# Designing a minibinder against a glutaredoxin

The target is a glutaredoxin from a Gammaproteobacteria bacterium: MQTKFKVVVYGTKWCIYCIAARRLLKNKKIKYENIIVSNANKRKELELLSGGKTVPQIFINSKPIGGFDQLLSLEENGFLESMLEKS

The starting binder has 72 residues: KKKRKAKIIIKILEYVAEDIKENPGETAAMFEALKKDIQKLGEETPDPEVKKAVTKVLKFLDKIAKQLFLLL

Modelled complex:
């Protein structure tokens, strides 16, 4: 395990989808690591790890769950907190 | 599917507005870029509730930018 955080958000600072994802996590009082992908090499590494080409890419317990749409679905269905407890 | 996309966009706008309210100093330099992205969402989405939400957020951004300008 190379990360201390159960939730990791890769993205940019001013992407509105990234802002929304981070705000959702803050509202649920979930600690997360925010990683800015600032260059093409970092973007390519993220694509390989996540299987997706867009930002944000969100990882829970080192597993890629997708972007904001998928995070919102987890929260709406009540699965987000239980996934964090299974660590 | 089409209503789900509109719902997601409205949630994005709500979360973005909350984040800007709590962190206004961090967004001042990027207000124009944020406005452009939000305007684009309104133009690309025919849903009337999305258009209403876009209008509210843009007015909120203008208010925050004015307040930060007065502080600087």
């Amino acid at each position: 395990m190379q990360t201390k955080f159960k939730v990791v958000v890769y993205g940019t600072k001013w992407c509105i989808y990234c802002i929304a994802a981070r705000r959702l996590l803050k509202n649920k009082k979930i600690k997360y690591e925010n990683i800015i992908v600032s260059n093409a090499n970092k973007r390519k590494e993220l694509e390989l790890l996540s299987g997706g080409k867009t930002v944000p890419q969100i990882f829970i317990n080192s597993k890629p769950i997708g972007g904001f749409d998928q995070l919102l679905s987890l929260e709406e269905n009540g699965f987000l907190e239980s996934m964090l407890e299974k660590s | 599917k089409k209503k789900r996309k509109a719902k997601i966009i409205i949630k994005i706008l709500e979360y973005v507005a909350e984040d800007i309210k709590e962190n206004p100093g961090e967004t001042a330099a990027m207000f124009e870029a944020l406005k452009k992205d939000i305007q684009k969402l309104g133009e690309e989405t025919p849903d009337p509730e999305v258009k209403k939400a876009v209008t509210k957020v843009l007015k909120f951004l203008d208010k925050i930018a004015k307040q930060l300008f007065l502080l600087l």

The site centres on a hydrophobic patch formed by target I16, Y17, I19, A20, L24, F68 and L72. Around it lie target D69 and E76, a polar edge of R23, K26 and N27, and a loop carrying K13, W14 and C15. Binder helix 1 crosses the patch, while helix 2 lies against target W14 and I16.

Every structure and binding effect described here is computed, not measured. Each round mutates the incumbent, the best design so far. Mutations always refer to the binder.

## Helix 1 and the hydrophobic patch

### Round 1

Problem: Binder I12 rests on target I16, Y17, A20 and F68, and binder Y15 on target A20, R23, L24 and F68. Binder D19 pairs with target R23 and K26, and binder L41 touches target I16. With I12→P, Y15→E, D19→E and L41→M, would the binder be predicted to lose grip?

Solution: Yes, its predicted grip loosens greatly, and no reliable pose emerges. Proline disrupts helices and glutamate suits a greasy surface poorly, so either could contribute.

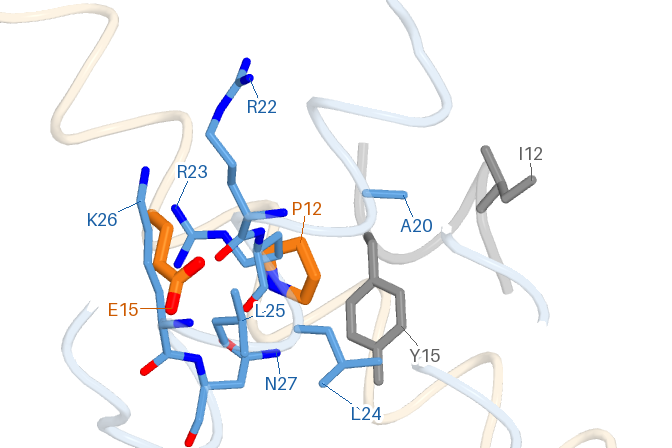
Y15→E and I12→P laid onto the earlier pose near target A20, R23 and L24, with old side chains gray, new ones orange and target residues blue. These views use one predicted model apiece and draw its polar contacts as dashes; only those that persist from model to model count as bonds in the text.

### Round 2

Problem: I12→L and Y15→N alter the two binder residues flanking target A20 and F68. Is the target expected to be bound less tightly?

Solution: Yes, far less tightly in the prediction, with no dependable placement. Leucine stays hydrophobic, so the likelier cause is trading a broad aromatic ring for a small polar amide.

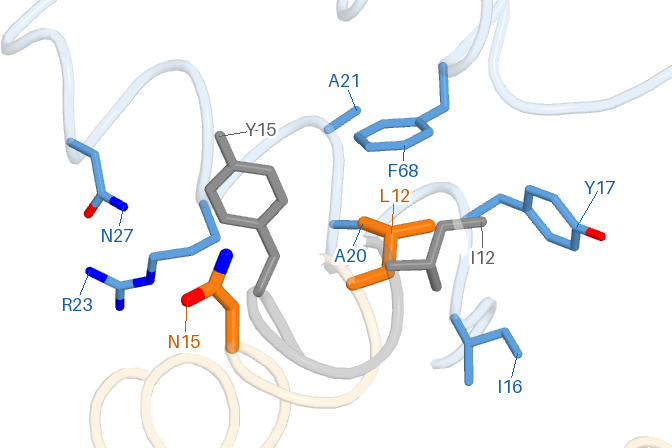
I12→L and Y15→N laid onto the earlier pose near target I16, Y17, A20 and F68.

### Round 3

Problem: Binder K11 leans on target L72, binder Y15 covers the patch, and binder M30 touches target W14. Can K11→R, Y15→N and M30→N be regarded as beneficial for predicted engagement?

Solution: No, they are predicted to be detrimental. Binder N15 only grazes target R23, and binder N30 only grazes target W14. Binder R11 sits near the like charge of target R23, and binder D19 loses its bridge to target K26. Lost ring packing is again a plausible cause.

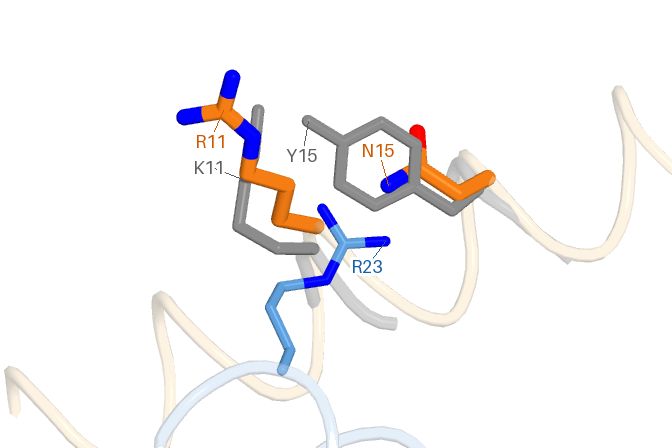
Y15→N and K11→R near target R23, with the old binder laid onto the new pose.

## The patch and its borders

### Round 4

Problem: Binder K7 forms a salt bridge with target E76, and binder L34 lies against target W14. Is it true that K7→S and L34→F would leave predicted binding unaffected?

Solution: No, predicted binding drops. Binder S7 makes no lasting contact, and binder F34 settles on target I16 and I19 instead of W14. Binder R4 gains a hydrogen bond to target S73, which apparently cannot offset the lost charge pair, the altered packing, or both.

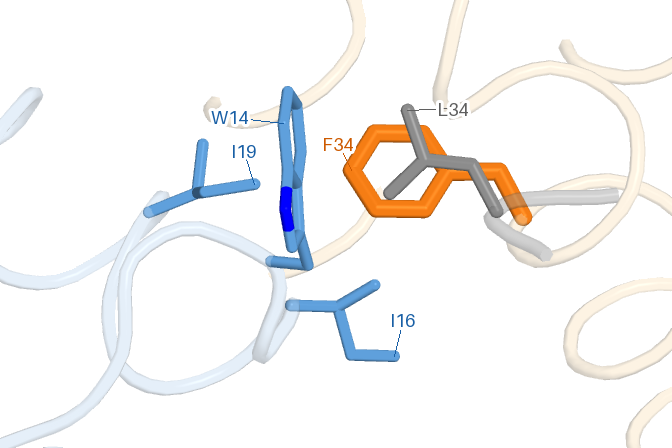
L34→F among target W14, I16 and I19.

### Round 5

Problem: Binder A6 has no stable target contact, binder I8 touches target F68 and D69, and binder Y15 and D19 flank target R23. True or false: A6→R, I8→V, Y15→N and D19→T would cost some predicted binding.

Solution: True, predicted binding is lost. Binder R6 makes no contact, and V8 keeps the same partners. Binder N15 no longer reaches target L24 or F68, and binder T19 retains only target I19. Despite new bonds from binder R4 to target D69, the thinner coverage of the patch probably dominates.

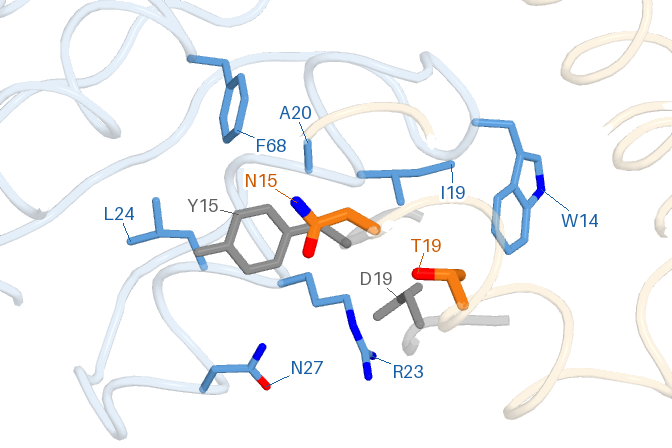
Y15→N and D19→T near target I19, A20, R23, L24 and F68.

### Round 6

Problem: Binder I8 and Y15 both touch target F68, while binder T27 has no regular partner. If the I8→V, Y15→F and T27→M variant were made, would it be expected to lose grip?

Solution: Yes, its predicted grip loosens. Binder V8 and F15 keep their predecessors' partners, and binder M27 merely brushes target I19. The tyrosine hydroxyl may matter, but the contacts do not explain the decline.

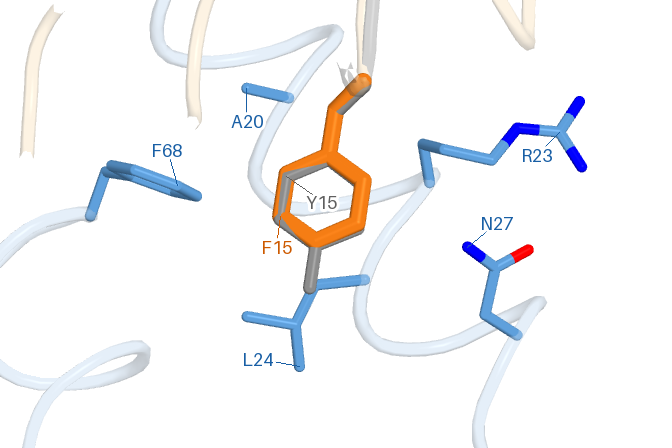
Y15→F beside target A20, R23, L24, N27 and F68.

### Round 7

Problem: Binder R4 pairs with target E76, and binder D19 with target R23 and K26. Binder E26 skims target K13 and W14, and binder L41 touches target I16. Is the target predicted to be bound less tightly after R4→E, D19→F, E26→L and L41→Q?

Solution: Yes, much less tightly in the model, which finds no convincing pose. Binder E4 may repel target E76, and binder F19 may be too bulky, though neither is tested alone.

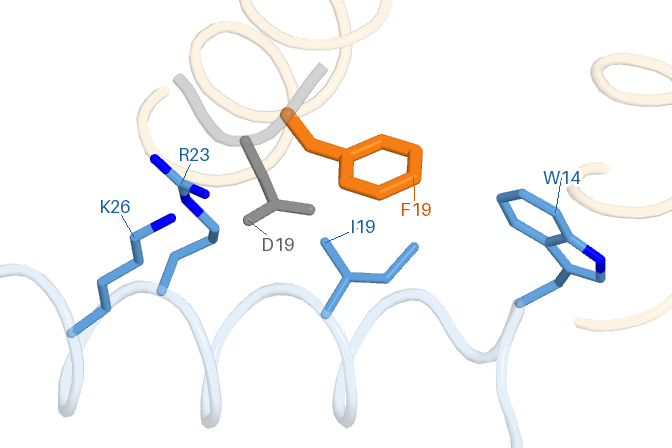
D19→F near target W14, I19, R23 and K26.

### Round 8

Problem: Binder K7 pairs with target E76, and binder K11 rests on target L72. Can K7→R and K11→R be regarded as beneficial for modelled engagement?

Solution: No, they are inconsequential in the prediction and are not kept. Both arginines bridge to target E76, and binder R11 still touches target L72, but binder I12 loses target I16. A second bridge to one exposed carboxylate may add little.

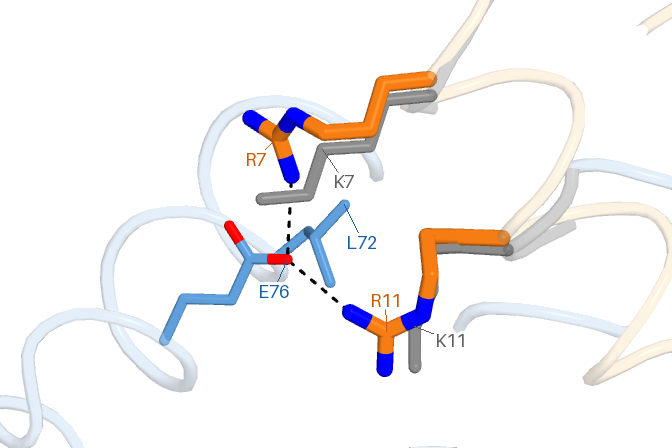
K11→R and K7→R beside target L72 and E76.

### Round 9

Problem: Binder R4 bridges to target E76, and binder I8 lies on target F68 and D69. Is it true that R4→H and I8→V would leave predicted binding unaffected?

Solution: Yes, it is essentially unaffected, and the incumbent stays. Binder H4 has no persistent contact, while binder V8 touches target F68 and L72. The lost bridge seems dispensable, perhaps because binder K7 also serves target E76.

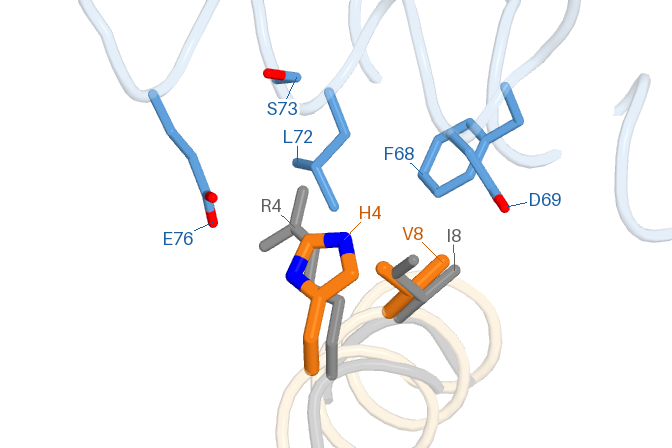
I8→V and R4→H near target F68, D69, L72 and E76.

## Helix 2, the W14 loop and the adjoining patch

### Round 10

Problem: Binder R4 pairs with target E76, binder M30 touches target W14, and binder T45 sits in a loop without a steady partner. True or false: R4→H, M30→N and T45→S would cost some predicted binding.

Solution: False; predicted binding rises, and all three mutations enter the incumbent. Binder N30 stays against target W14, while binder H4 and S45 make no lasting contacts. Target Y17 gains packing from binder L41 and a hydrogen bond from binder E44, although binder D19 loses target K26. Helix 2 may sit better, but no single mutation can be credited.

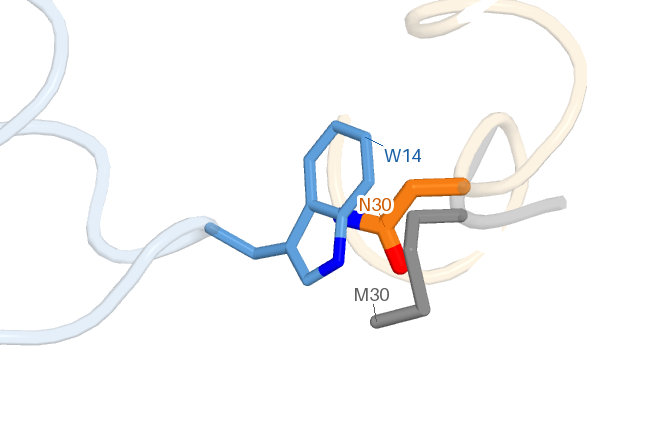
M30→N beside target W14.

### Round 11

Problem: Binder D19 touches target I19 and pairs with target R23, while binder A29 has no stable contact. Would the D19→K and A29→M variant be predicted to lose grip?

Solution: Yes, its predicted grip loosens sharply, leaving no trustworthy pose. Lysine brings a positive charge toward target R23 and K26, so repulsion is a likely cause.

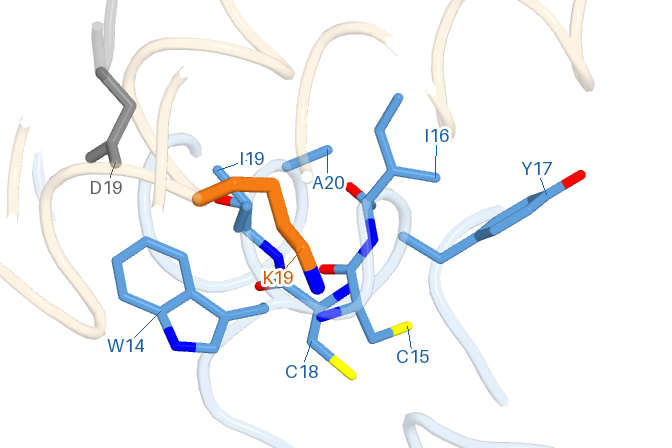
D19→K laid onto the earlier pose near target W14, I16, I19 and A20.

### Round 12

Problem: Binder K7 bridges to target E76, and binder K11 touches target L72. Is the target expected to be bound less tightly after K7→Y and K11→Y?

Solution: Yes, less tightly in the model, and in a different pose. Binder Y7 lands on target L72, and binder Y11 takes target A20, R23, L24 and F68, the surface binder Y15 covers in the incumbent. The new ring may compete for that spot, while both positive charges near target E76 are gone.

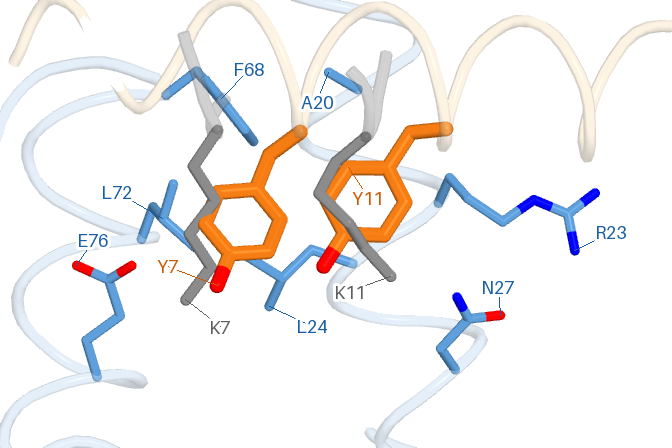
K11→Y and K7→Y near target A20, L24, F68, L72 and E76, with the old binder laid onto the new pose.

### Round 13

Problem: Binder D19 meets target I19 and R23, and binder D37 rests on target I16. Can D19→V and D37→Q be regarded as beneficial for predicted engagement?

Solution: Yes, they are predicted to be beneficial, and both are carried forward. Binder V19 packs against target I19 and R23. Binder Q37 keeps its contact with target I16 and hydrogen-bonds to the backbone of target W14 and I16.

Binder E18 now bridges to target R23, binder E22 bridges to target K26, and binder E26 leans on target W14. Plausibly, valine suits its hydrophobic neighbor while the glutamates handle the charges, and glutamine's extra length reaches the backbone. Their shares cannot be separated.

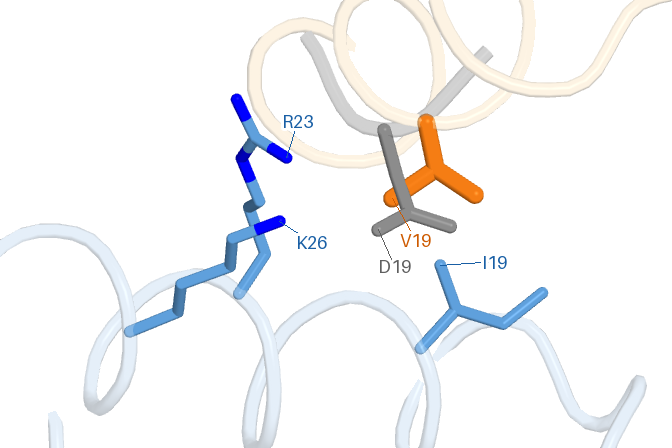
D19→V beside target I19, R23 and K26.

### Round 14

Problem: Binder I8 touches target F68 and D69, and binder E18 bonds to target R23 and N27. Binder L34 lies on target W14, and binder E44 now only skims target Y17. Is it true that I8→V, E18→D, L34→R and E44→I would leave predicted binding unaffected?

Solution: No, predicted binding drops. Binder V8, R34 and I44 keep much the same contacts, but binder D18 scarcely reaches target R23 and N27. Binder I12 and L41 also lose target I16. Aspartate may simply be too short at position 18.

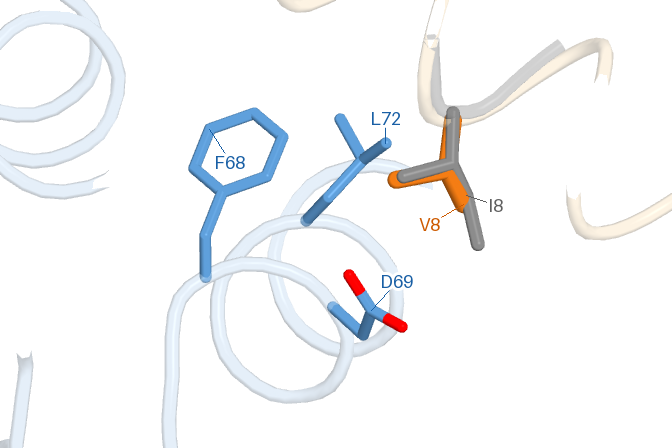
I8→V beside target F68, D69 and L72.

## The length of helix 1 and its helix 2 neighbors

### Round 15

Problem: Binder K1 has no steady partner, binder I8 touches target F68 and D69, binder K11 touches target L72, and binder I12 covers target I16, Y17, A20 and F68. True or false: K1→S, I8→V, K11→R and I12→L would cost some predicted binding.

Solution: False; it gains predicted binding, and all four mutations join the incumbent. Binder S1 remains free, binder V8 adds target L72, binder R11 adds a bridge to target E76, and binder L12 keeps all four partners. Binder E22 loses target K26, and binder L41 loses target Y17. Since I8→V and K11→R each appear in an earlier neutral round, the gain may depend on their combined fit with L12.

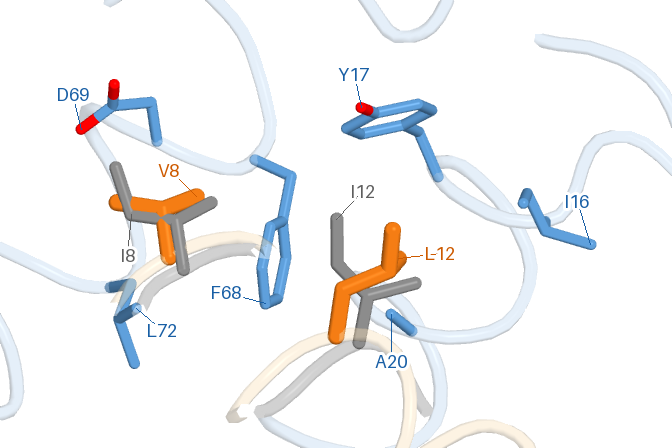
I12→L and I8→V against target I16, Y17, A20, F68, D69 and L72.

### Round 16

Problem: Binder E18 bonds to target R23 and N27, and binder Q37 to the backbone of target W14 and I16. With E18→W and Q37→M, would the binder be expected to lose grip?

Solution: Yes, its predicted grip loosens. Binder W18 only packs against target R23, and binder M37 against target W14, C15 and I16. Binder E22 also loses its bridge to target R23, and binder E26 its packing on target W14. Added hydrophobic contact seems a poor exchange for these polar bonds.

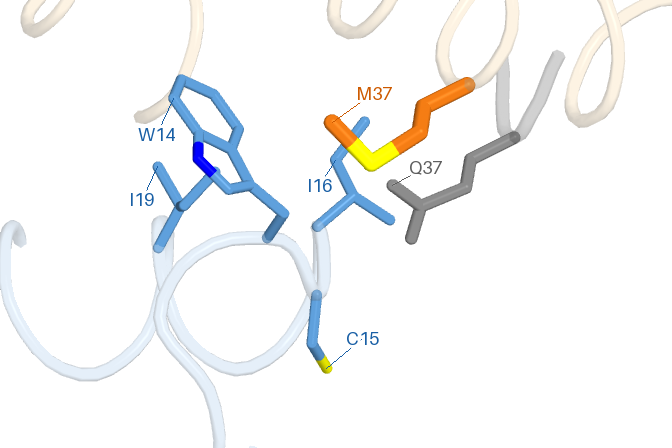
Q37→M beside target W14, C15, I16 and I19.

### Round 17

Problem: Binder V8 touches target F68, D69 and L72, and binder E18 pairs with target R23. Binder E26 pairs with target K13 and, like binder L34, touches target W14. Is the target predicted to be bound less tightly after V8→Y, E18→R, E26→I and L34→Y?

Solution: Yes, far less tightly in the prediction. Binder Y8 bonds to the backbone of target D69 but leaves target F68 and L72. Binder R18 faces the like charge of target R23, and binder I26 cannot pair with target K13. Binder Y34 bonds to the backbone of target W14 and touches target I16, while binder L12 loses target A20. Repulsion and disturbed packing probably compound.

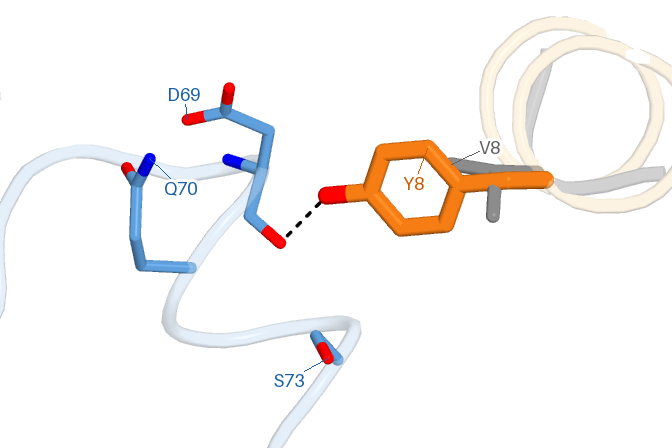
V8→Y near target D69, Q70 and S73, with the old binder laid onto the new pose.

### Round 18

Problem: Binder R11 meets target L72 and E76, binder L12 sits on the patch, and binder E18 bonds to target R23 and N27. Can R11→F, L12→Y and E18→L be regarded as beneficial for predicted engagement?

Solution: No, they are predicted to be strongly detrimental, with no credible pose. Two charge partners disappear, and tyrosine may overfill the space at position 12.

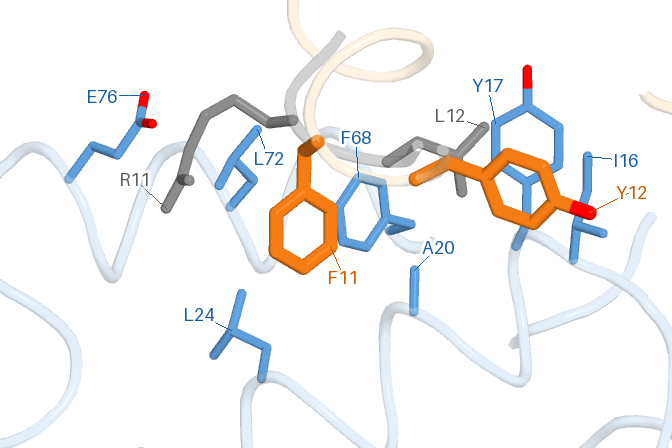
L12→Y and R11→F laid onto the earlier pose near target I16, Y17, A20, F68, L72 and E76.

### Round 19

Problem: Binder R11 touches target L72 and bridges to target E76, while binder N30 packs against and hydrogen-bonds to target W14. Is it true that R11→N and N30→A would leave predicted binding unaffected?

Solution: No, predicted binding drops steeply, and the pose shifts. Binder N11 just grazes target R23, and binder A30 keeps only packing on target W14. Binder S1 and H4 pick up target E76 and L72 respectively, but binder V8 loses target F68 and D69, and binder L12 loses target Y17. The two replaced side chains may help hold the helices in position.

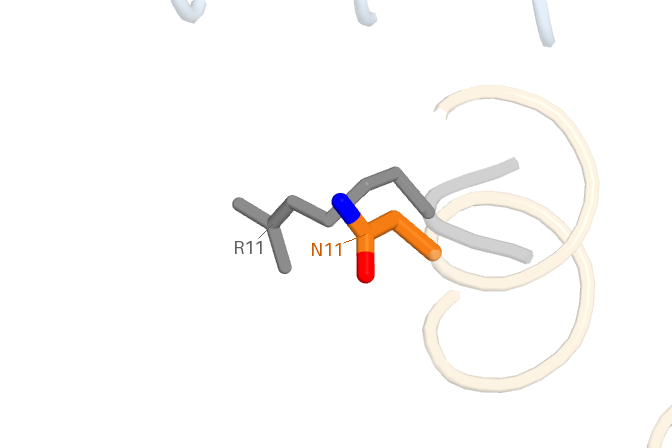
R11→N, with the old binder laid onto the new pose and no target residue close enough to draw.

## What the target wants from a binder

The best design comes from round 15. Its interface is modelled with confidence, and its predicted binding is far better than the starting design's. It carries K1→S, R4→H, I8→V, K11→R, I12→L, D19→V, M30→N, D37→Q and T45→S.

Its sequence is: SKKHKAKVIIRLLEYVAEVIKENPGETAANFEALKKQIQKLGEESPDPEVKKAVTKVLKFLDKIAKQLFLLL

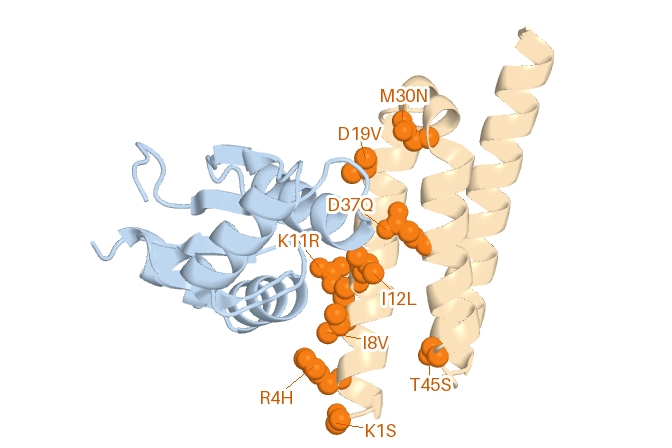
The whole final complex, with the target pale blue, the binder pale orange and side chains that differ from the start as orange spheres.

The predictions favor a hydrophobic stripe along binder helix 1. Positions 8 and 12 take modest aliphatic side chains, here valine and leucine, and position 19 takes a compact valine against target I19. Binder Y15 covers target A20, R23, L24 and F68, and every variant replacing it fares worse, although none changes it alone.

At the borders, the predictions favor long, complementary charges: binder R11 for target E76, binder E18 and E22 for target R23, and binder E26 for target K13. On helix 2, they favor amides at positions 30 and 37, hydrogen-bonded to target W14 and the nearby backbone, with binder L34 on target W14 and binder I38 and L41 on target I16.

The predictions disfavor variants with proline in helix 1, aromatic rings at positions 8, 11, 12 or 19, positive charge at 18 or 19, or a short side chain at 11 or 18. Because every round changes several residues, these preferences are inferences from combinations.